A leucine on a helix lay in the middle of the site, with acidic residues nearby along the helix and a strand and a loop alongside. It belonged to the target, ketohydroxyglutarate aldolase from Cyanophyceae, and the binder was a nanobody. Every structure and binding effect described here was calculated, and none was measured.

Target sequence: MSKINVSVSLDDEHIDQILEVAHNLESAGMKVENMMSGIGVLTGSCDSEKIEVLARVEGVSAVEPERRVQIAPPESEIQ

Starting nanobody: QVQLQESGGGLVQPGGSLRLSCAASGSTSRIFIMGWYRQAPGKQRELVAAIDRKGSTFYADSVKGRFTISRDNAKNTVYLQMNSLKPEDTAVYYCTADLRYDIETYWGQGTQVTVSS

The predicted pose of the binder on its target:
């Protein structure tokens, strides 16, 4: 029911496999919306109950719910 | 340091196909991943597909089985073959490049794809 924004960080050994990790994250319930591939970070959304499942995906070092995310009017600044 | 130029957009009927191209120039040796995002009017920009230097790919669920991303390393060019196009694929499509160890994404200027009767 509750969709939340999340950031997923990869361990250093898996940054080169970020596309494979992204596929596995989607299979685990994350909608991957953006990649910061150069630093091994993916962002997107998931049901709040999926955070623990995402954290167990191979290559994931951290899953962070975005606590200070506000739906701000100027969405054109997305990076 | 990286410039991206898209081409291949246009108007096409539902069920049709288009092939987008994006040529990278400048300091291209550090390009790690190239990809495509799209943005329809009034909607958030969304990732469509990405490809790394080894040929591994990622596709958004909405385009799996219809779109294919490919790469010609000798030309520093990425392609997006779009088949079975639907009106909901209508958007400006942006080519992107990510360099290793750089948080900045380089963006092209965009090419319009319109799927309409």

Numbering ran sequentially along each chain, with no antibody scheme. That leucine, the target's Leu19, touched the binder's Ile33 in CDR1 and Asp52 and Phe58 in CDR2. The binder's CDR3 met the target's loop residues Asp16, Ser37 and Ile39, while framework Tyr37 and Leu47 lay against the target's strand at Met35. Each design was built from, and compared with, the best one so far, called the parent.

F32H+F58V was predicted to be harmful. Phe32 in CDR1 had covered the target's Asp16, Ile18 and Ser37, while Phe58 had spanned its helix and strand, from Leu19 to Met35. Histidine is more polar and valine much smaller, but the model could not place this binder reliably, so their contacts were unknown.

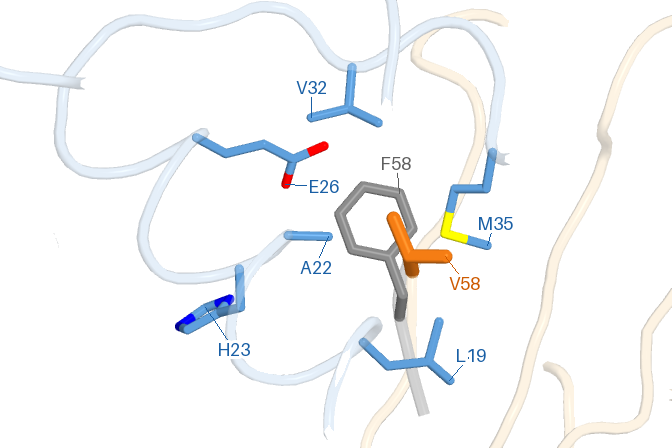
F58V near the target's Leu19, His23 and Met35, with the old side chain gray, the new one orange and target residues blue. Dashes in these pictures mark polar contacts in a single prediction; only those that persist from model to model count as bonds in the text.

I33S+I51Y+T57V was computed to be unfavorable. Ser33 exchanged a hydrophobic contact with the target's Leu19 for a hydrogen bond to its Ser37, while CDR2 positions 51 and 57 only grazed Leu19 before and after. The binder's Asp52 also came near the target's Glu20, and that repulsion may have offset the gains.

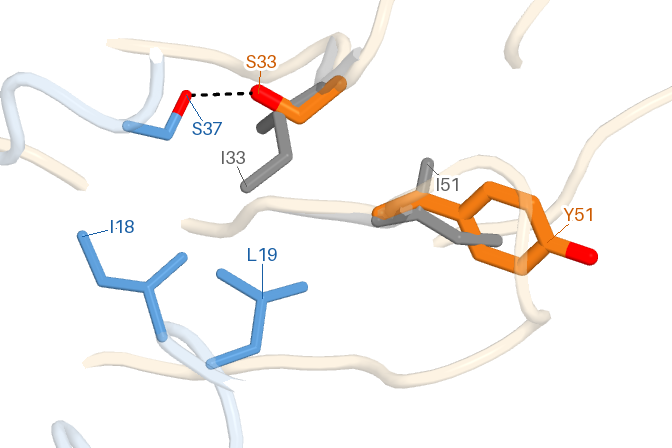
I33S+I51Y beside the target's Ile18, Leu19 and Ser37.

F32V+R100L was predicted to destabilize the complex. Val32 reached only the target's Ser37, losing Asp16 and Ile18. In CDR3, uncharged Leu100 could not keep arginine's salt bridge to the target's Asp16 and merely brushed its Gly38. Either loss could have been responsible.

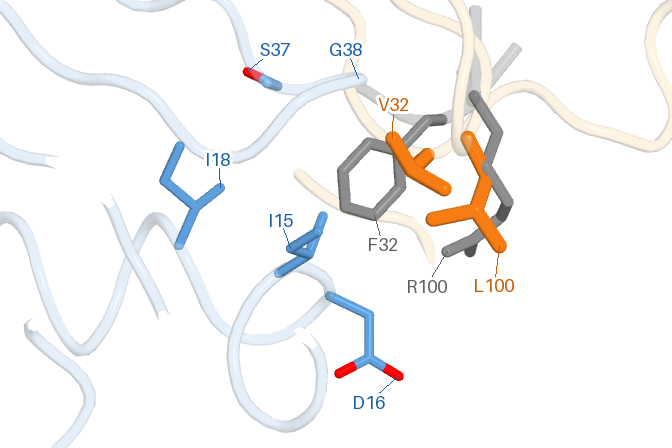
F32V+R100L with the target's Asp16, Ile18, Ser37 and Gly38.

D98S+Y101G was predicted to be helpful and became the parent. In CDR3, Ser98 gave up the aspartate's hydrogen bonds to the target's Ser37, retaining only faint contact. Gly101, replacing a tyrosine with no lasting contact, formed a backbone-to-backbone hydrogen bond with the target's Gly38. The loop may have settled more comfortably, although neither substitution was tested alone.

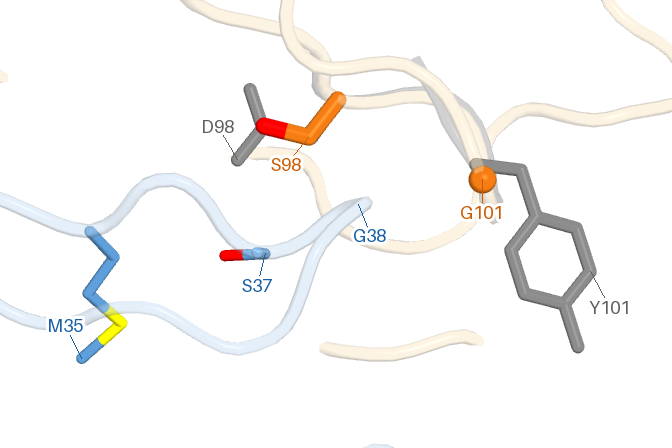
D98S+Y101G next to the target's Met35, Ser37 and Gly38.

K54R+F58W was computed to be favorable, and both substitutions were carried forward. Lys54 in CDR2 had made no persistent contact, whereas Arg54 formed a salt bridge with the target's Glu20. Trp58 touched less of the helix than phenylalanine, but stayed against the target's Val32 and Met35 and hydrogen-bonded to its Glu26, as an indole NH can. Both plausibly suited the helix's acidic character.

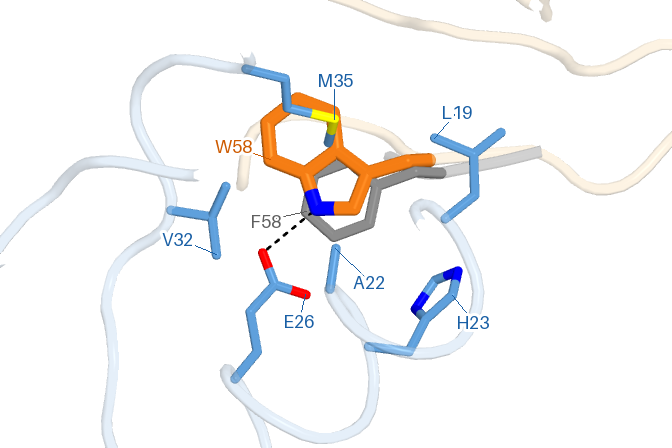
F58W among the target's Glu26, Val32 and Met35.

S98L+G101P was predicted to be strongly harmful. Leu98 only skimmed the target's Met35, and Pro101 lost the backbone bond to its Gly38. Proline lacks an amide hydrogen and restricts the backbone, which may have distorted CDR3. The binder's Phe32 and Ile33 also lost contact with the target's Ser37.

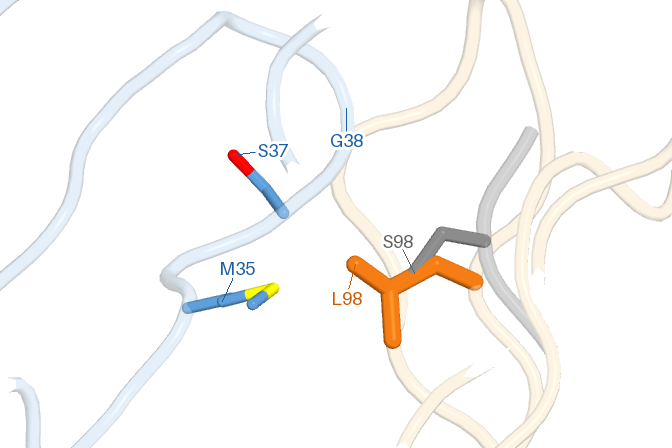
S98L near the target's Met35, Ser37 and Gly38.

A large destabilization of the complex was predicted for F32G+R54L+S56D. Gly32 had no side chain to cover the target's Asp16, Ser37 and Gly38, and Leu54 lost the salt bridge to its Glu20. Ser56 in CDR2 had hydrogen-bonded to that glutamate, which an aspartate would tend to repel. The binder shifted, and its Arg100 parted from the target's Asp16.

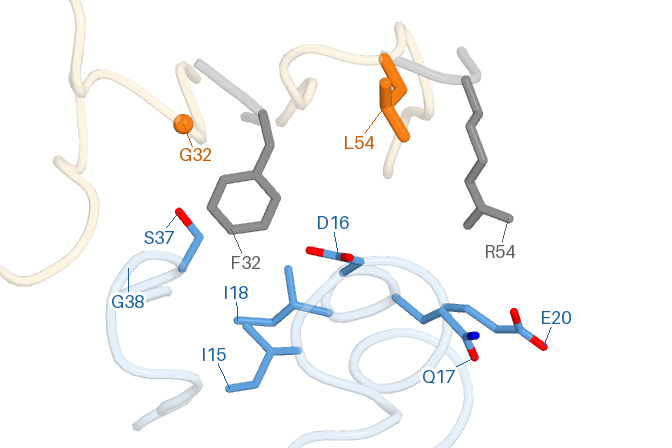
F32G+R54L with the target's Asp16, Glu20, Ser37 and Gly38.

S56Y+W58Q+S98T was computed to be highly unfavorable. It put a bulky ring where serine had fitted beside the target's Leu19 and Glu20, removed the indole from its Val32 and Met35, and added a methyl group near its Ser37. No dependable binding geometry emerged, so any explanation remained tentative.

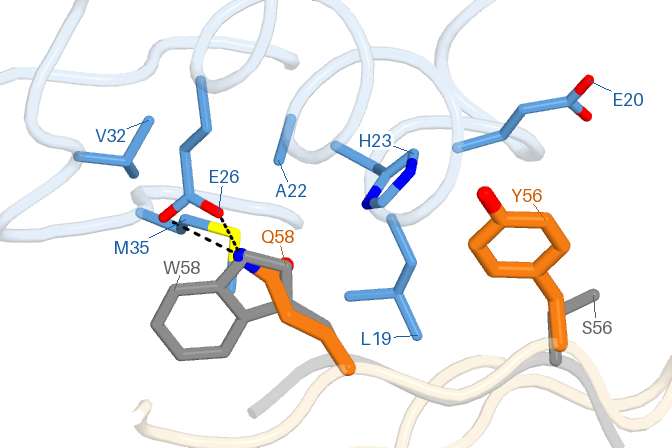
W58Q+S56Y by the target's Leu19, Glu20, Glu26 and Met35.

F32W+I103K was predicted to be harmful. Trp32 kept contact with the target's Asp16 but lost Ser37 and Gly38, suggesting that the larger ring fitted less well. Lys103 in CDR3 still lay against the target's Ile39, as isoleucine had, though it brought a charge near that hydrophobic side chain.

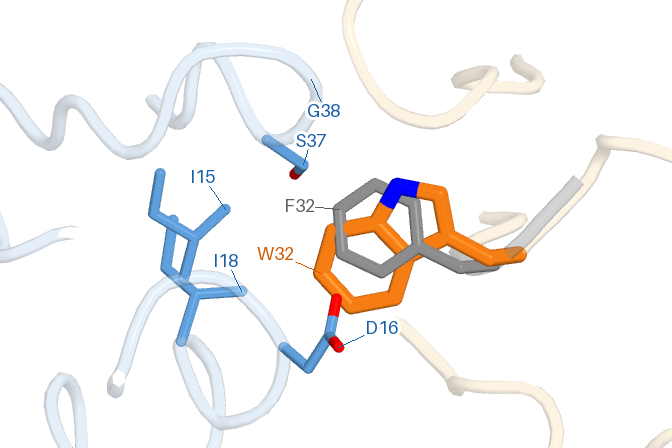
F32W beside the target's Asp16, Ser37 and Gly38.

F32Q+D52E was predicted to destabilize the complex markedly. Polar Gln32 scarcely reached the target's Asp16 and left its Ser37 and Gly38. Glu52, like aspartate, touched the target's Leu19 and held a negative charge near its Glu20. The binder's Ala50 and Ser56 lost their hold on the helix, so the disturbance spread beyond the substituted positions.

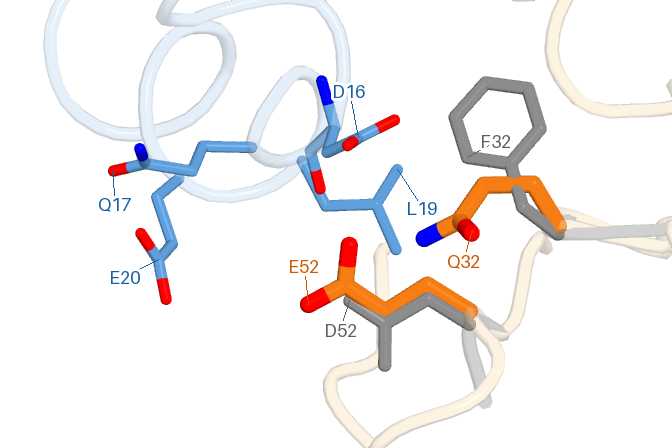
F32Q+D52E near the target's Asp16, Leu19 and Glu20, with the old binder overlaid on the new pose.

Restoring two original residues with W58F+G101Y was computed to be unfavorable. Phe58 regained the target's Leu19, Ala22 and His23 but could not hydrogen-bond to its Glu26, and the binder's Thr57 lost a backbone hydrogen bond to that histidine. Tyr101 kept the bond to the target's Gly38, which therefore did not require glycine. The lost polar contacts may have outweighed the broader packing.

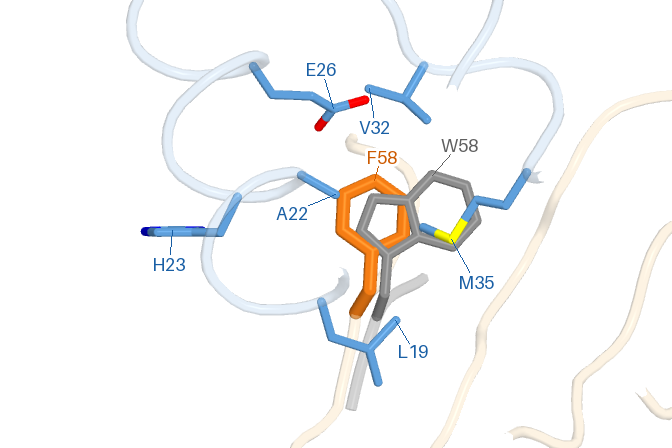
W58F against the target's Leu19, His23, Glu26 and Met35.

For D52E+T57N+S98D, the predicted effect was harmful. Glu52 remained near the target's Glu20, Asn57 preserved the backbone bond to its His23, and Asp98 recovered the hydrogen bonds to its Ser37. Only the contact between the binder's Ile33 and the target's Ile18 disappeared, so the contacts did little to explain the result.

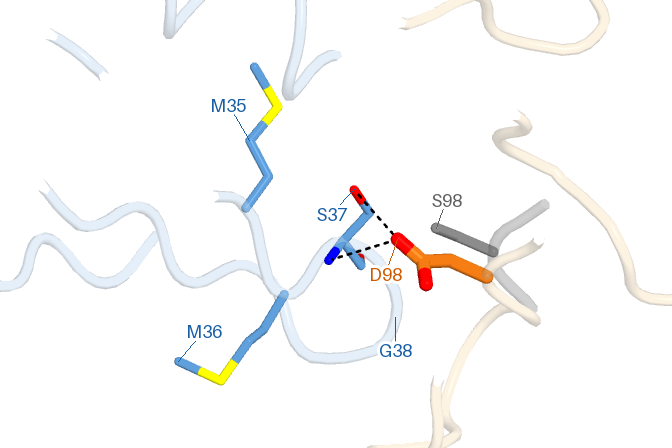
S98D beside the target's Met35, Ser37 and Gly38.

F32M+W58F+S98D was predicted to destabilize the complex. Flexible Met32 reached the target's Ile15 and Ser37 but left Asp16 and Gly38. Phe58 again lacked the bond to the target's Glu26, and framework Tyr37 lost one to its Asn34. Asp98 bonded to the target's Ser37 once more, perhaps with little net benefit, since shielding a carboxylate from water is costly.

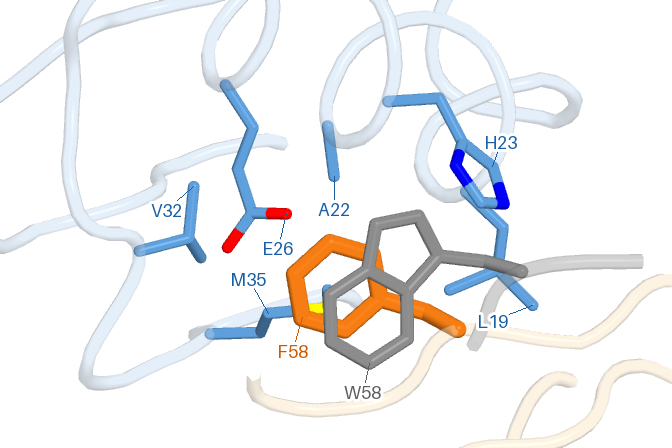
W58F with the target's Ala22, His23, Glu26 and Met35.

R54S+R100Y+I103L was computed to be unfavorable. Ser54 lost the salt bridge to the target's Glu20. Arg100 had paired with the target's Asp12 and Asp16 while leaning on its Ile15, and tyrosine kept only the Ile15 contact. Leu103 still touched the target's Ile39, leaving the missing charges as the likelier cause.

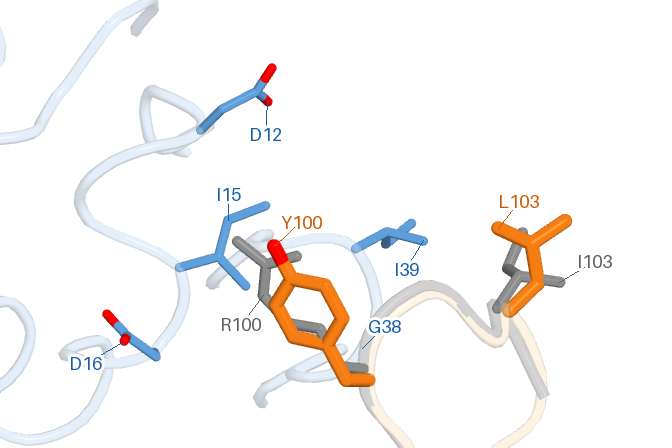
R100Y+I103L near the target's Asp12, Ile15, Asp16 and Ile39.

T57A+W58V was predicted to be very harmful. Val58 touched only the target's Leu19, abandoning Glu26, Val32 and Met35, and was probably too short to span helix and strand. Position 57 lost its backbone bond to the target's His23. Alanine has the same backbone atoms, so this suggested that CDR2 had moved.

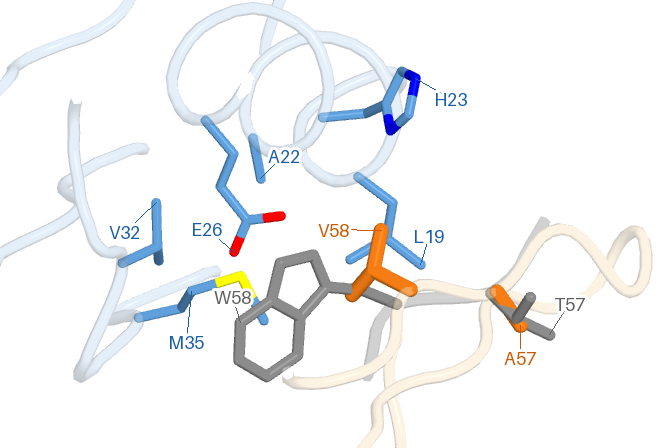
W58V+T57A by the target's Leu19, His23, Glu26 and Met35.

R30P+I33V+S56T was predicted to stabilize the complex and became the parent. Position 30 in CDR1 made no regular contact as either residue. Val33 kept the target's Ser37 but released Ile18 and Leu19, and Thr56 rested against its Glu20 without serine's hydrogen bond. Meanwhile the binder's Phe32 gained the target's Ile18, and Arg54 bonded to the backbone of the target's Asp16. Smaller bulk or a stiffer CDR1 may have let these neighbors settle, but no substitution could be credited alone.

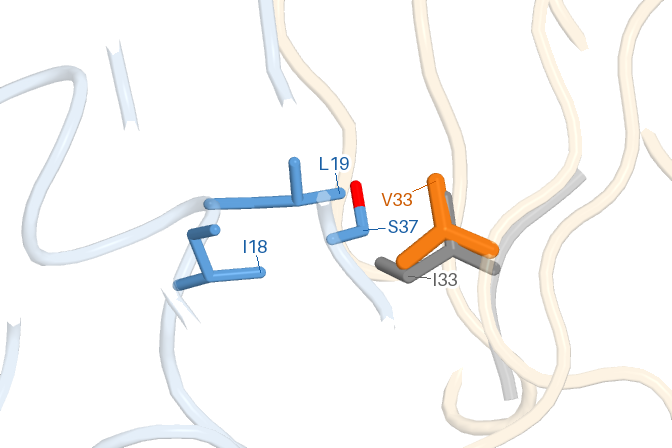
I33V beside the target's Ile18, Leu19 and Ser37.

S98G+R100Y was computed to be unfavorable. Gly98, much like serine, had only glancing contact with the target's Ser37. Tyr100 stayed against the target's Ile15 but lost the salt bridge to its Asp16, and the binder's Phe32 slipped off the target's Gly38. The lost charge was again a plausible cause.

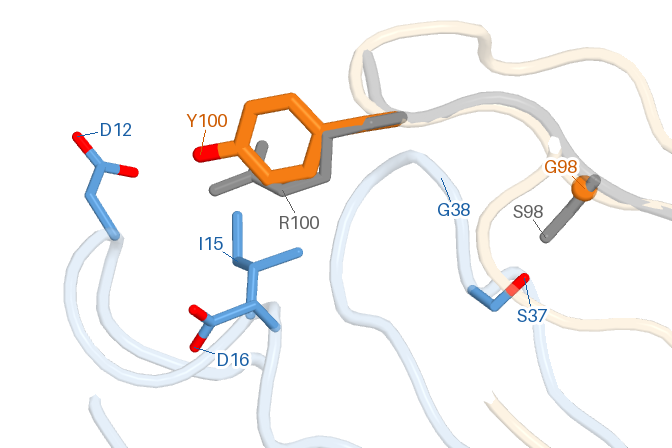
R100Y+S98G near the target's Ile15, Asp16 and Ser37.

The best design overall carried R30P+I33V+K54R+S56T+F58W+D98S+Y101G. It was computed to be far more favorable than the starting nanobody, with a confidently modelled interface.

Final nanobody: QVQLQESGGGLVQPGGSLRLSCAASGSTSPIFVMGWYRQAPGKQRELVAAIDRRGTTWYADSVKGRFTISRDNAKNTVYLQMNSLKPEDTAVYYCTASLRGDIETYWGQGTQVTVSS

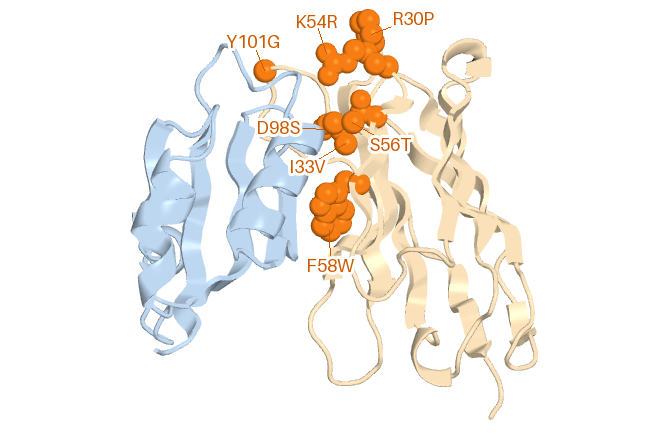
The final complex, with the target pale blue, the binder pale orange and side chains that differ from the start as orange spheres.

The predictions favored a binder with two aromatic anchors, although every substitution was judged alongside others. Phenylalanine at 32 covered the target's Ile15, Asp16, Ile18, Ser37 and Gly38, and every design replacing it fared worse. Tryptophan at 58 bridged helix and strand while hydrogen-bonding to the target's Glu26. Arginines at 54 and 100 matched the target's Glu20 and Asp16.

Around these, the predictions favored modest side chains: valine at 33, threonine at 56, serine at 98, and glycine at 101, whose backbone met the target's Gly38. The binder's Ala50 and Asp52 flanked the target's Leu19, Tyr37 and Leu47 held the target's strand, and Ile103 met the target's Ile39. The computed results argued against small or non-aromatic residues at 32 and 58, removal of either arginine, acid or bulk at 56, and proline at 101. The binder's Asp52 and Asp61 remained near the target's Glu20 and Glu26, and whether neutralizing them would help was untested.